Designing a minibinder against a bacterial oxidoreductase

Our target is a bacterial oxidoreductase, or possibly one domain of it. The site combines an exposed strand with the helices and loops on either side.

The target sequence is: MIRFAVVGTNWITKQFVDAAHETGKYKLTAIYSRSLEQAQAFASDYPVEHLFTSLEDLAQSPDVDAVYIASPNSLHFPQTRLFLRHKKHVICEKPLASNLQEVEAAIKTAREK

We start from this 71-residue minibinder: QSIREQYIENLEIFAERLEEVPDEPDIDRFWEEMENLPFDSLEELEEALEERAFEYGVVVLFIENPALSSQ

The two are predicted to dock like this:
């Protein structure tokens, strides 16, 4: 049973979670939202063990194997990088970023630090 | 093919890759290589990430929702 978390609480995230449960191979264990209220509202339909408002706390959670990312496009690359750095597997909605230059800039900044 | 069916198909692919992925992730080495890869488009980078992450013990899959991508 693959334990997964969602980043985003919109309509498409509900479609993804329903599909994941239909496979019989996945369990939703965590929900991330910047708004605790939005995470709680999503959890009323999809009960989970954890609600997170910190991406770092989600990335460190021992109860999550994989993360589904449906945040705004410009966040896809930095969030994918964050979760992979914490050894989480990632499913991410395309595109990886709003444009290639965002990725190039993020890589350059990481090298300087 | 419905949105639900497309997501189920992608979720089955993801699960299969998780069964096959090497057990010992080497994330530092993965990112060192990825930061130096040339790429000319987001699609090329997405494909490179999927292939190279697997070699270093993590699975990444980029998926497309046709209803969202057509907007």
């Amino acid at each position: 049973m693959i334990r997964f978390a969602v980043v985003g609480t919109n309509w498409i995230t509900k479609q993804f979670v329903d599909a994941a449960h239909e496979t019989g191979k996945y369990k939703l264990t965590a929900i991330y939202s910047r708004s605790l209220e939005q995470a709680q509202a999503f959890a009323s339909d999809y009960p989970v063990e954890h609600l997170f408002t910190s991406l770092e706390d989600l990335a460190q959670s021992p109860d999550v194997d994989a993360v589904y990312i449906a945040s705004p496009n410009s966040l896809h690359f930095p969030q994918t990088r964050l979760f992979l750095r914490h050894k989480k597997h990632v499913i991410c909605e395309k595109p990886l970023a709003s444009n290639l230059q965002e990725v190039e800039a993020a890589i350059k900044t990481a090298r300087e630090k | 093919q419905s949105i639900r069916e497309q997501y189920i198909e992608n979720l089955e692919i993801f699960a299969e890759r998780l069964e096959e992925v090497p057990d010992e992730p080497d994330i530092d080495r993965f990112w060192e290589e990825m930061e130096n890869l040339p790429f000319d488009s987001l699609e090329e980078l997405e494909e490179a990430l999927e292939e190279r992450a697997f070699e270093y013990g993590v699975v990444v899959l980029f998926i497309e929702n046709p209803a969202l991508s057509s907007q």

The binder meets the site with three helices and a strand. All the structures and binding outcomes here are computer predictions, and none is measured. Each variant is compared with the best design so far, which we call the reference. Mutations are always in the binder, and the residues they contact are the target's.

1. We begin with two loop mutations, P25Q and N65L. P25 rests against target K87, and N65 against target I12. With both present, the binder's hold on the target is predicted to stay about the same. Q25 finds no steady partner and L65 only grazes I12, so these loop contacts seem to contribute little.

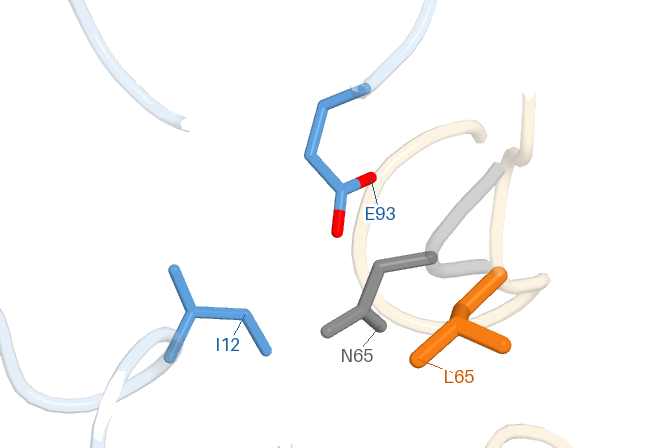
N65L is shown near target I12 and E93, with the old side chain gray, the new one orange and target residues blue. In every panel, a dashed line is a polar contact in that particular model; the discussion ignores those that don't recur across predictions.

2. Next come P25Y, at the proline beside target K87, and E64I, at a loop residue that brushes target E93 and K94. Our model suggests that the pair has little effect on recognition. Y25 hydrogen-bonds to the backbone of target L84, R85 and K87, and I64 leans on K94. Extra contacts need not make a better design.

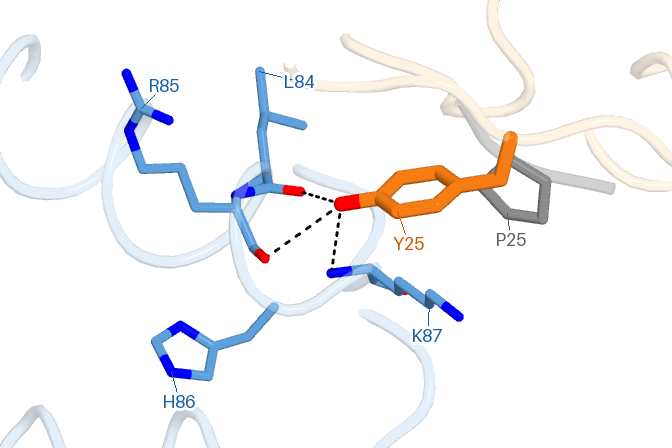
P25Y is shown with target L84, R85, H86 and K87.

3. This variant combines L42I, E46D and G57N. In helix 3, L42 touches target A97, N99 and L100, while E46 lies against target K94 and L96 and hydrogen-bonds to the L96 backbone. Loop residue G57 skims target H89. With these mutations, the predicted association deteriorates sharply. I42 keeps its partners and N57 still skims H89, but the shorter D46 loses the hydrogen bond. That loss is a plausible cause, as is giving up glycine's flexibility just before the strand.

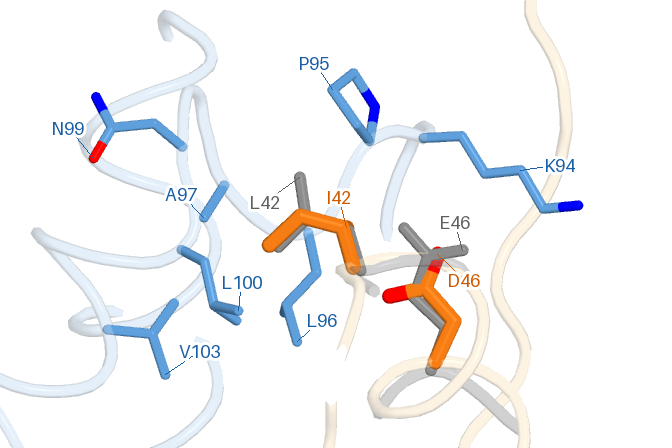
L42I and E46D are shown along target residues K94 to A97, with N99, L100 and V103.

4. Now we try E12V, F14L and V60L. In helix 1, E12 forms a salt bridge with target K25, and F14 nestles among target Y26, A66, H89, V90 and I91. Strand residue V60 grazes target V90. Against the reference, predicted affinity stays near baseline. The bridge goes, L14 keeps only Y26 and I91, and L60 reaches target T80 and V90. Either the losses are cheap or the new packing offsets them.

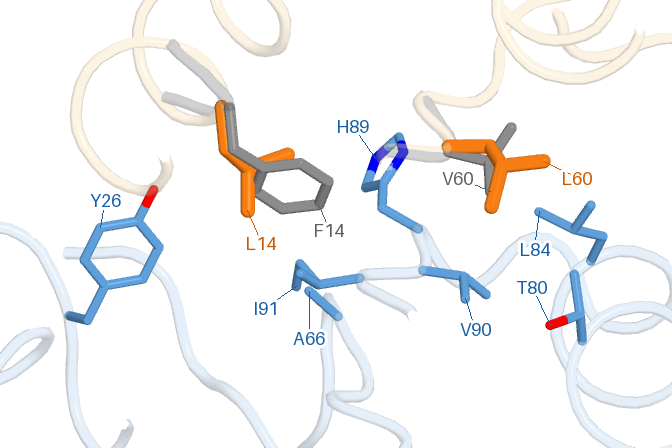
F14L and V60L are shown among target Y26, A66, T80, L84, H89, V90 and I91.

5. Here we make R4I, E12Q and L49D. R4, in helix 1, forms salt bridges with target D18 and E22; E12 pairs with target K25; and L49, in helix 3, touches target L96. For this variant, computed affinity declines steeply. I4 touches only target A19, and neither Q12 nor D49 has a steady partner. Placing a carboxylate beside a hydrophobic patch is probably costly, though the lost bridges could contribute.

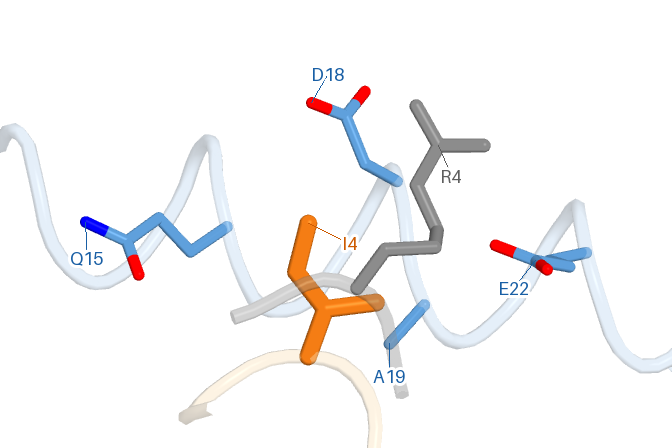
R4I is shown with target Q15, D18, A19 and E22.

6. We turn to F30Y and L49K. F30, in helix 2, brushes target L84, and L49 sits against target L96. With both present, the binder's hold is predicted to loosen. Y30 settles against L84, and K49 reaches target F77 as well as L96. Despite those contacts, a charge may again be unwelcome among nonpolar neighbors, although we cannot rule out the tyrosine.

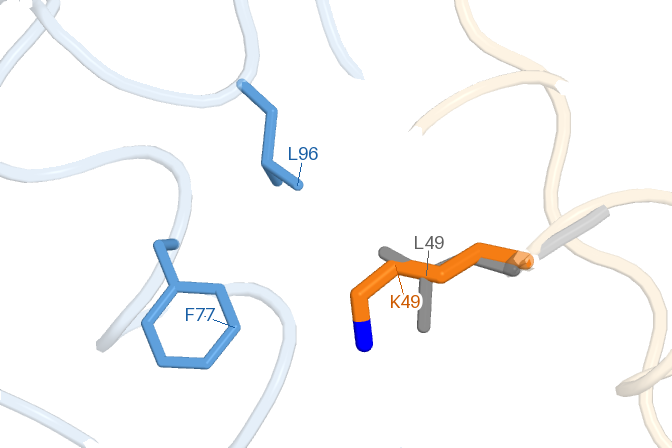
L49K is shown beside target F77 and L96.

7. The mutations here are L11K, N36Y and V60N. L11, in helix 1, is surrounded by target F16, A19, A20 and Y26. N36, in helix 2, hydrogen-bonds to target R111, and V60 skims target V90. Our model suggests that this set severely hinders recognition. It cannot place the binder reliably, so we have no new contacts to read. Burying lysine in leucine's hydrophobic pocket is a likely problem, and a polar residue at 60 may be another.

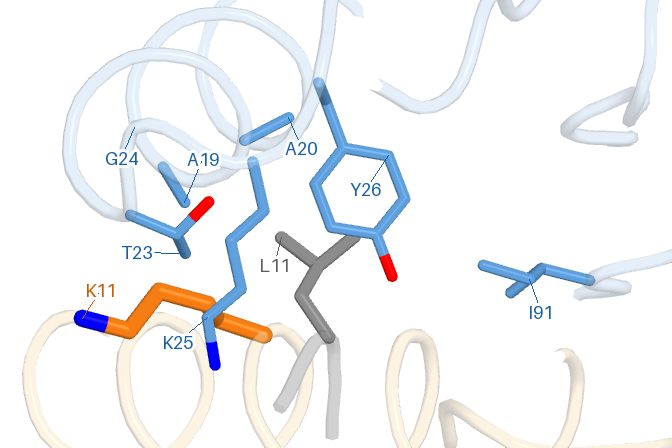
L11K, with the variant laid onto the reference pose, is shown among target A19, A20, T23, G24, K25, Y26 and I91.

8. Both R4Q and A15V lie in helix 1. R4 bridges to target D18 and E22, and A15 touches target Y26, with a backbone hydrogen bond. With this pair, the modelled association seems to hold. Q4 hydrogen-bonds to E22, while V15 keeps the backbone bond and touches target I2 and K25. The arginine's charge therefore looks dispensable, at least in this combination.

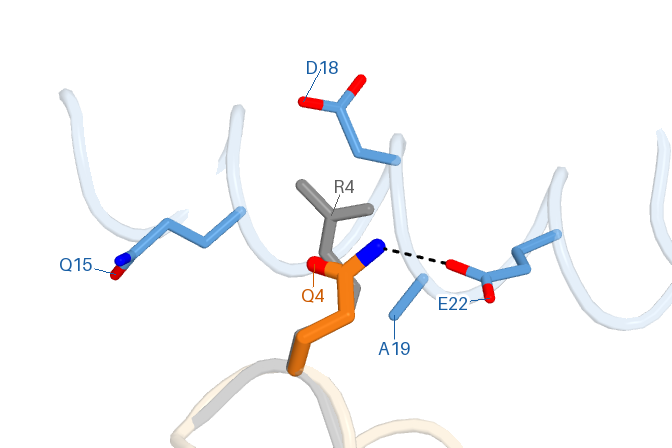
R4Q is shown with target Q15, D18, A19 and E22.

9. Next are E12D, E35W and I63M. E12 pairs with target K25, and E35, in helix 2, contacts target I107 and R111. Strand residue I63 touches target F16, I91 and E93, and its backbone pairs with target C92 and K94. Relative to the reference, predicted affinity is about level. D12 keeps the bridge, and W35 spreads over target R81, I107, A110 and R111 to no evident benefit. M63 preserves the strand pairing, which may explain why it is tolerated.

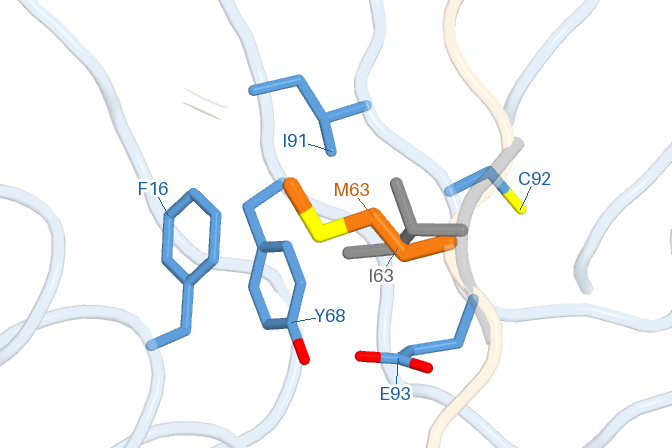
I63M is shown with target F16, Y68, I91, C92 and E93.

10. We now combine E35Y, L42F and L45A. E35 contacts target I107 and R111, L42 lies on target A97, N99 and L100, and L45 touches target L96 and V103. For this variant, expected affinity holds roughly steady. Y35 and A45 make only faint contact, while F42 adds target P95. The larger side chain may compensate for the smaller one a turn away.

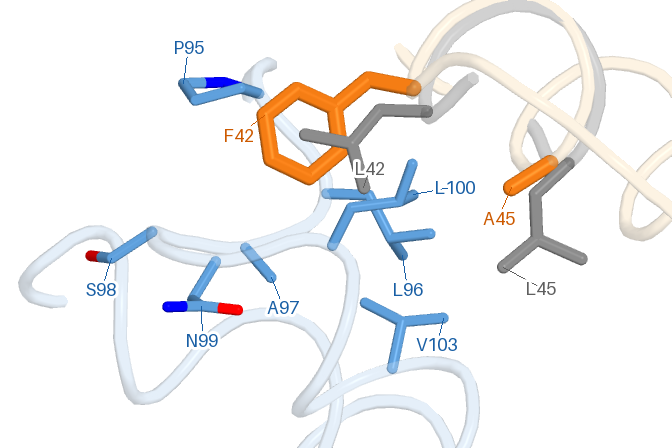
L42F and L45A are shown along target residues P95 to L100, with V103.

11. G57Y and V60Q change residues that lightly touch target H89 and V90, respectively. With both present, the binder's hold is predicted to loosen greatly. Y57 lies against target K87 and H89, and the Q60 backbone pairs with target V90 and C92. These contacts do not explain the drop. Still, replacing G57 and making position 60 polar have each accompanied an earlier large loss.

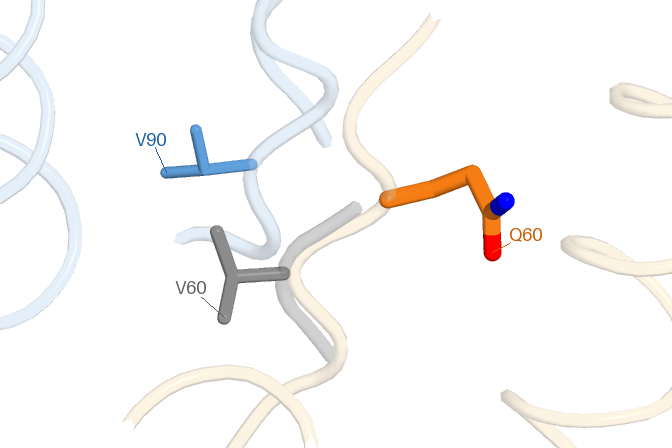
V60Q is shown beside target V90, with the reference binder laid onto the variant's pose.

12. Now consider Y7F and L61F. Y7, in helix 1, touches target I12, Q15 and F16 and hydrogen-bonds to target E93. The L61 backbone pairs with target V90 and C92. Our model suggests that recognition is essentially unaffected. F7 gives up E93 and gains target A19, binder N65 now hydrogen-bonds to E93, and F61 keeps the pairing. The tyrosine hydroxyl seems replaceable.

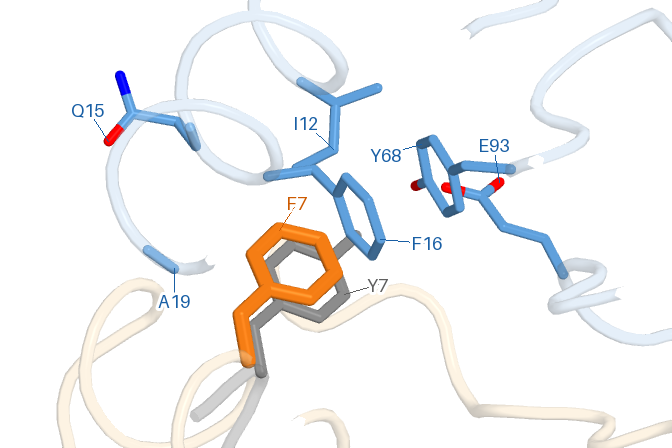
Y7F is shown among target I12, Q15, F16, A19, Y68 and E93.

13. This variant pairs Y7F with L42I. Y7 hydrogen-bonds to target E93, and L42 touches target A97, N99 and L100. With these mutations, the predicted association improves, and we carry both into a new reference. F7 sits among target I12, Q15, F16 and A19, I42 keeps A97 and L100, and binder E64 gains a salt bridge with target K94. A fully nonpolar ring may suit this pocket, but both mutations have appeared before without a gain, so neither earns the credit alone.

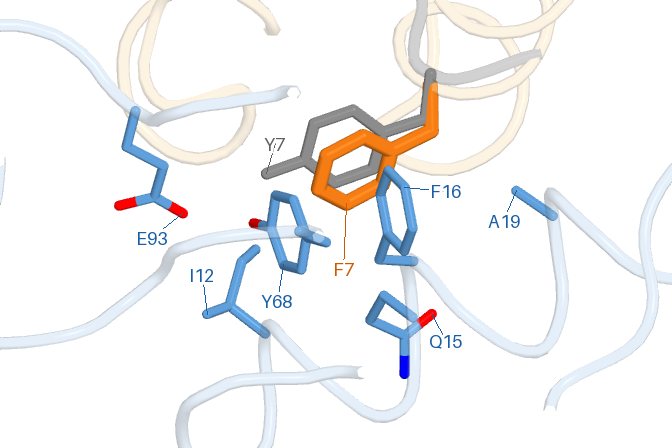
Y7F is shown with target I12, Q15, F16, A19, Y68 and E93.

14. From here we try F7I and V60F. F7 touches target I12, Q15, F16 and A19, and V60 now rests against target L84. Against the new reference, predicted affinity falls a long way. I7 loses I12, binder I3 loses target W11 and Q15, and F60 presses against target T80, V90 and C92. Position 7 may need a ring, or phenylalanine may be too bulky at 60, where leucine is tolerated.

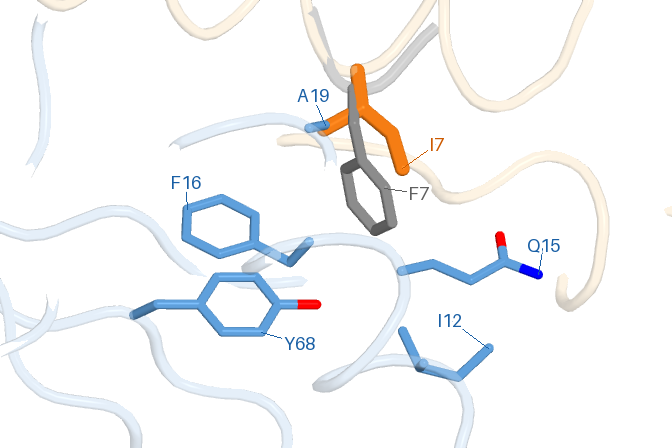
F7I is shown among target I12, Q15, F16, A19 and Y68.

15. Next come E35D, F39P and D40S. E35 now forms a salt bridge with target R111. In the following loop, F39 brushes target L100 and E104, and D40 brushes L100. For this variant, computed affinity declines. D35 bridges to target R81, P39 touches L100, and S40 stays marginal. The contacts offer no clear explanation, though proline might constrain the loop unfavorably.

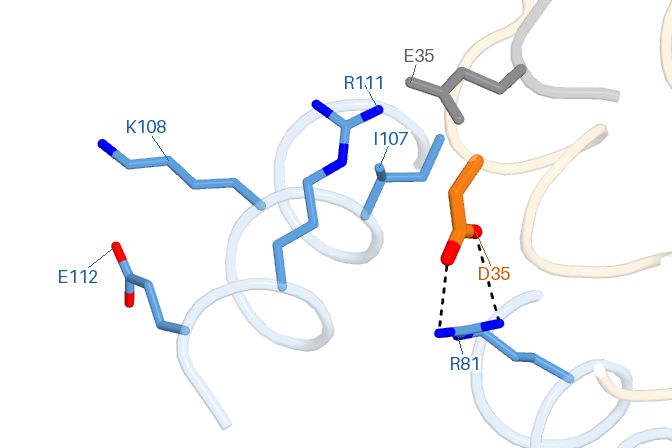
E35D is shown with target R81, I107, K108, R111 and E112.

16. We make E12Q, E35K and L49I. E12 and E35 form salt bridges with target K25 and R111, respectively, and L49 touches target L96. With all three present, the binder's hold is predicted to tighten, and this becomes the reference. Q12 has no steady partner, K35 lies against target I107, and I49 only grazes L96. The contacts do not account for the gain. Removing two acids from a very acidic binder may help, but no mutation is isolated.

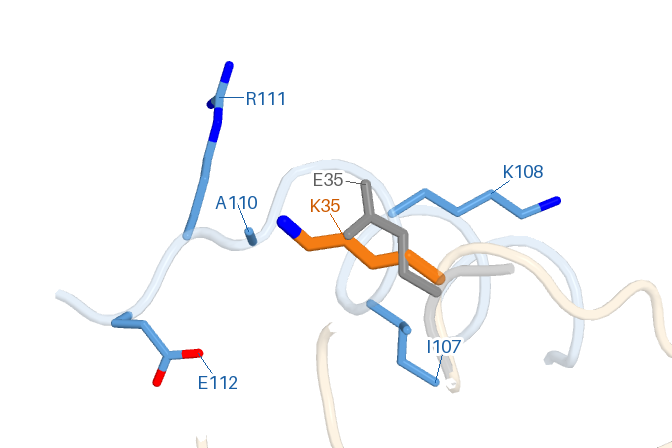
E35K is shown with target I107, K108, A110, R111 and E112.

17. Here the mutations are I8K and F39K. I8, in helix 1, touches target A19, E22 and T23, while F39 skims target L100 and E104. Our model suggests that the pair hinders recognition. K8 keeps its neighbors and adds a salt bridge to E22, and K39 touches E104. The bridge may not repay the loss of two hydrophobic side chains.

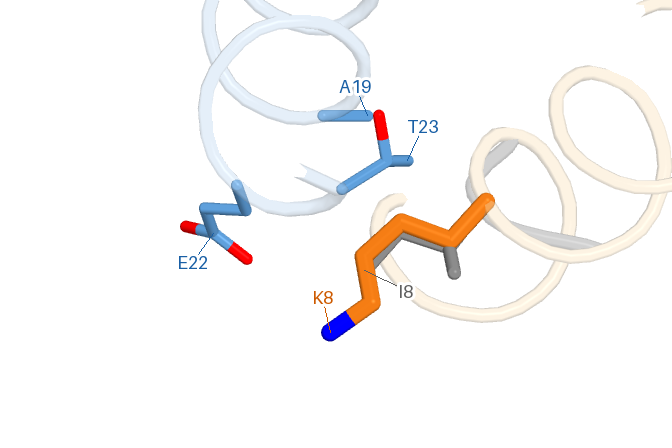
I8K is shown with target A19, E22 and T23.

The best design overall is variant 16, which carries Y7F, E12Q, E35K, L42I and L49I. It is predicted to bind better than the start, with a confidently modelled interface.

Its sequence is: QSIREQFIENLQIFAERLEEVPDEPDIDRFWEEMKNLPFDSIEELEEAIEERAFEYGVVVLFIENPALSSQ

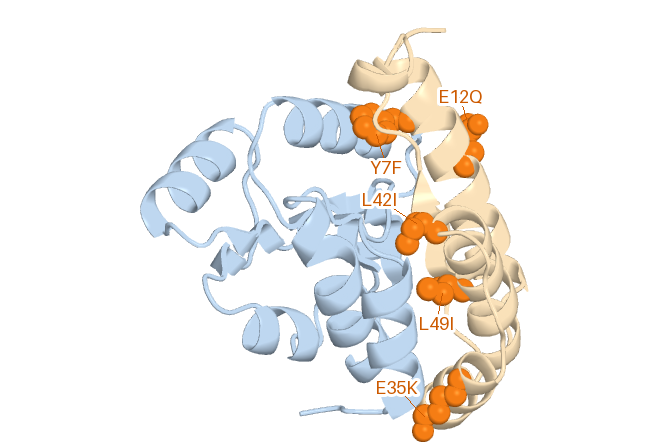
The final complex is shown with the target pale blue, the binder pale orange and side chains that differ from the start as orange spheres.

So what does this target want? The predictions favor a hydrophobic face on binder helix 1, with a ring at 7 and nonpolar residues at 8, 11 and 14, covering the target surface around F16, A19, Y26 and I91. They favor a binder strand whose backbone, at 59, 61 and 63, pairs with target V90, C92 and K94, with a medium aliphatic residue at 60. Around target L96 and L100, they favor nonpolar residues at binder 42 and 49, and a glutamate at 46 long enough to reach the L96 backbone.

The salt bridges from binder 4, 12 and 35 appear optional. Since mutations always come in groups, the cautions are inferences: avoid charges at binder 8, 11 and 49, polar or aromatic residues at 60, shortening E46, and replacing G57 or F39.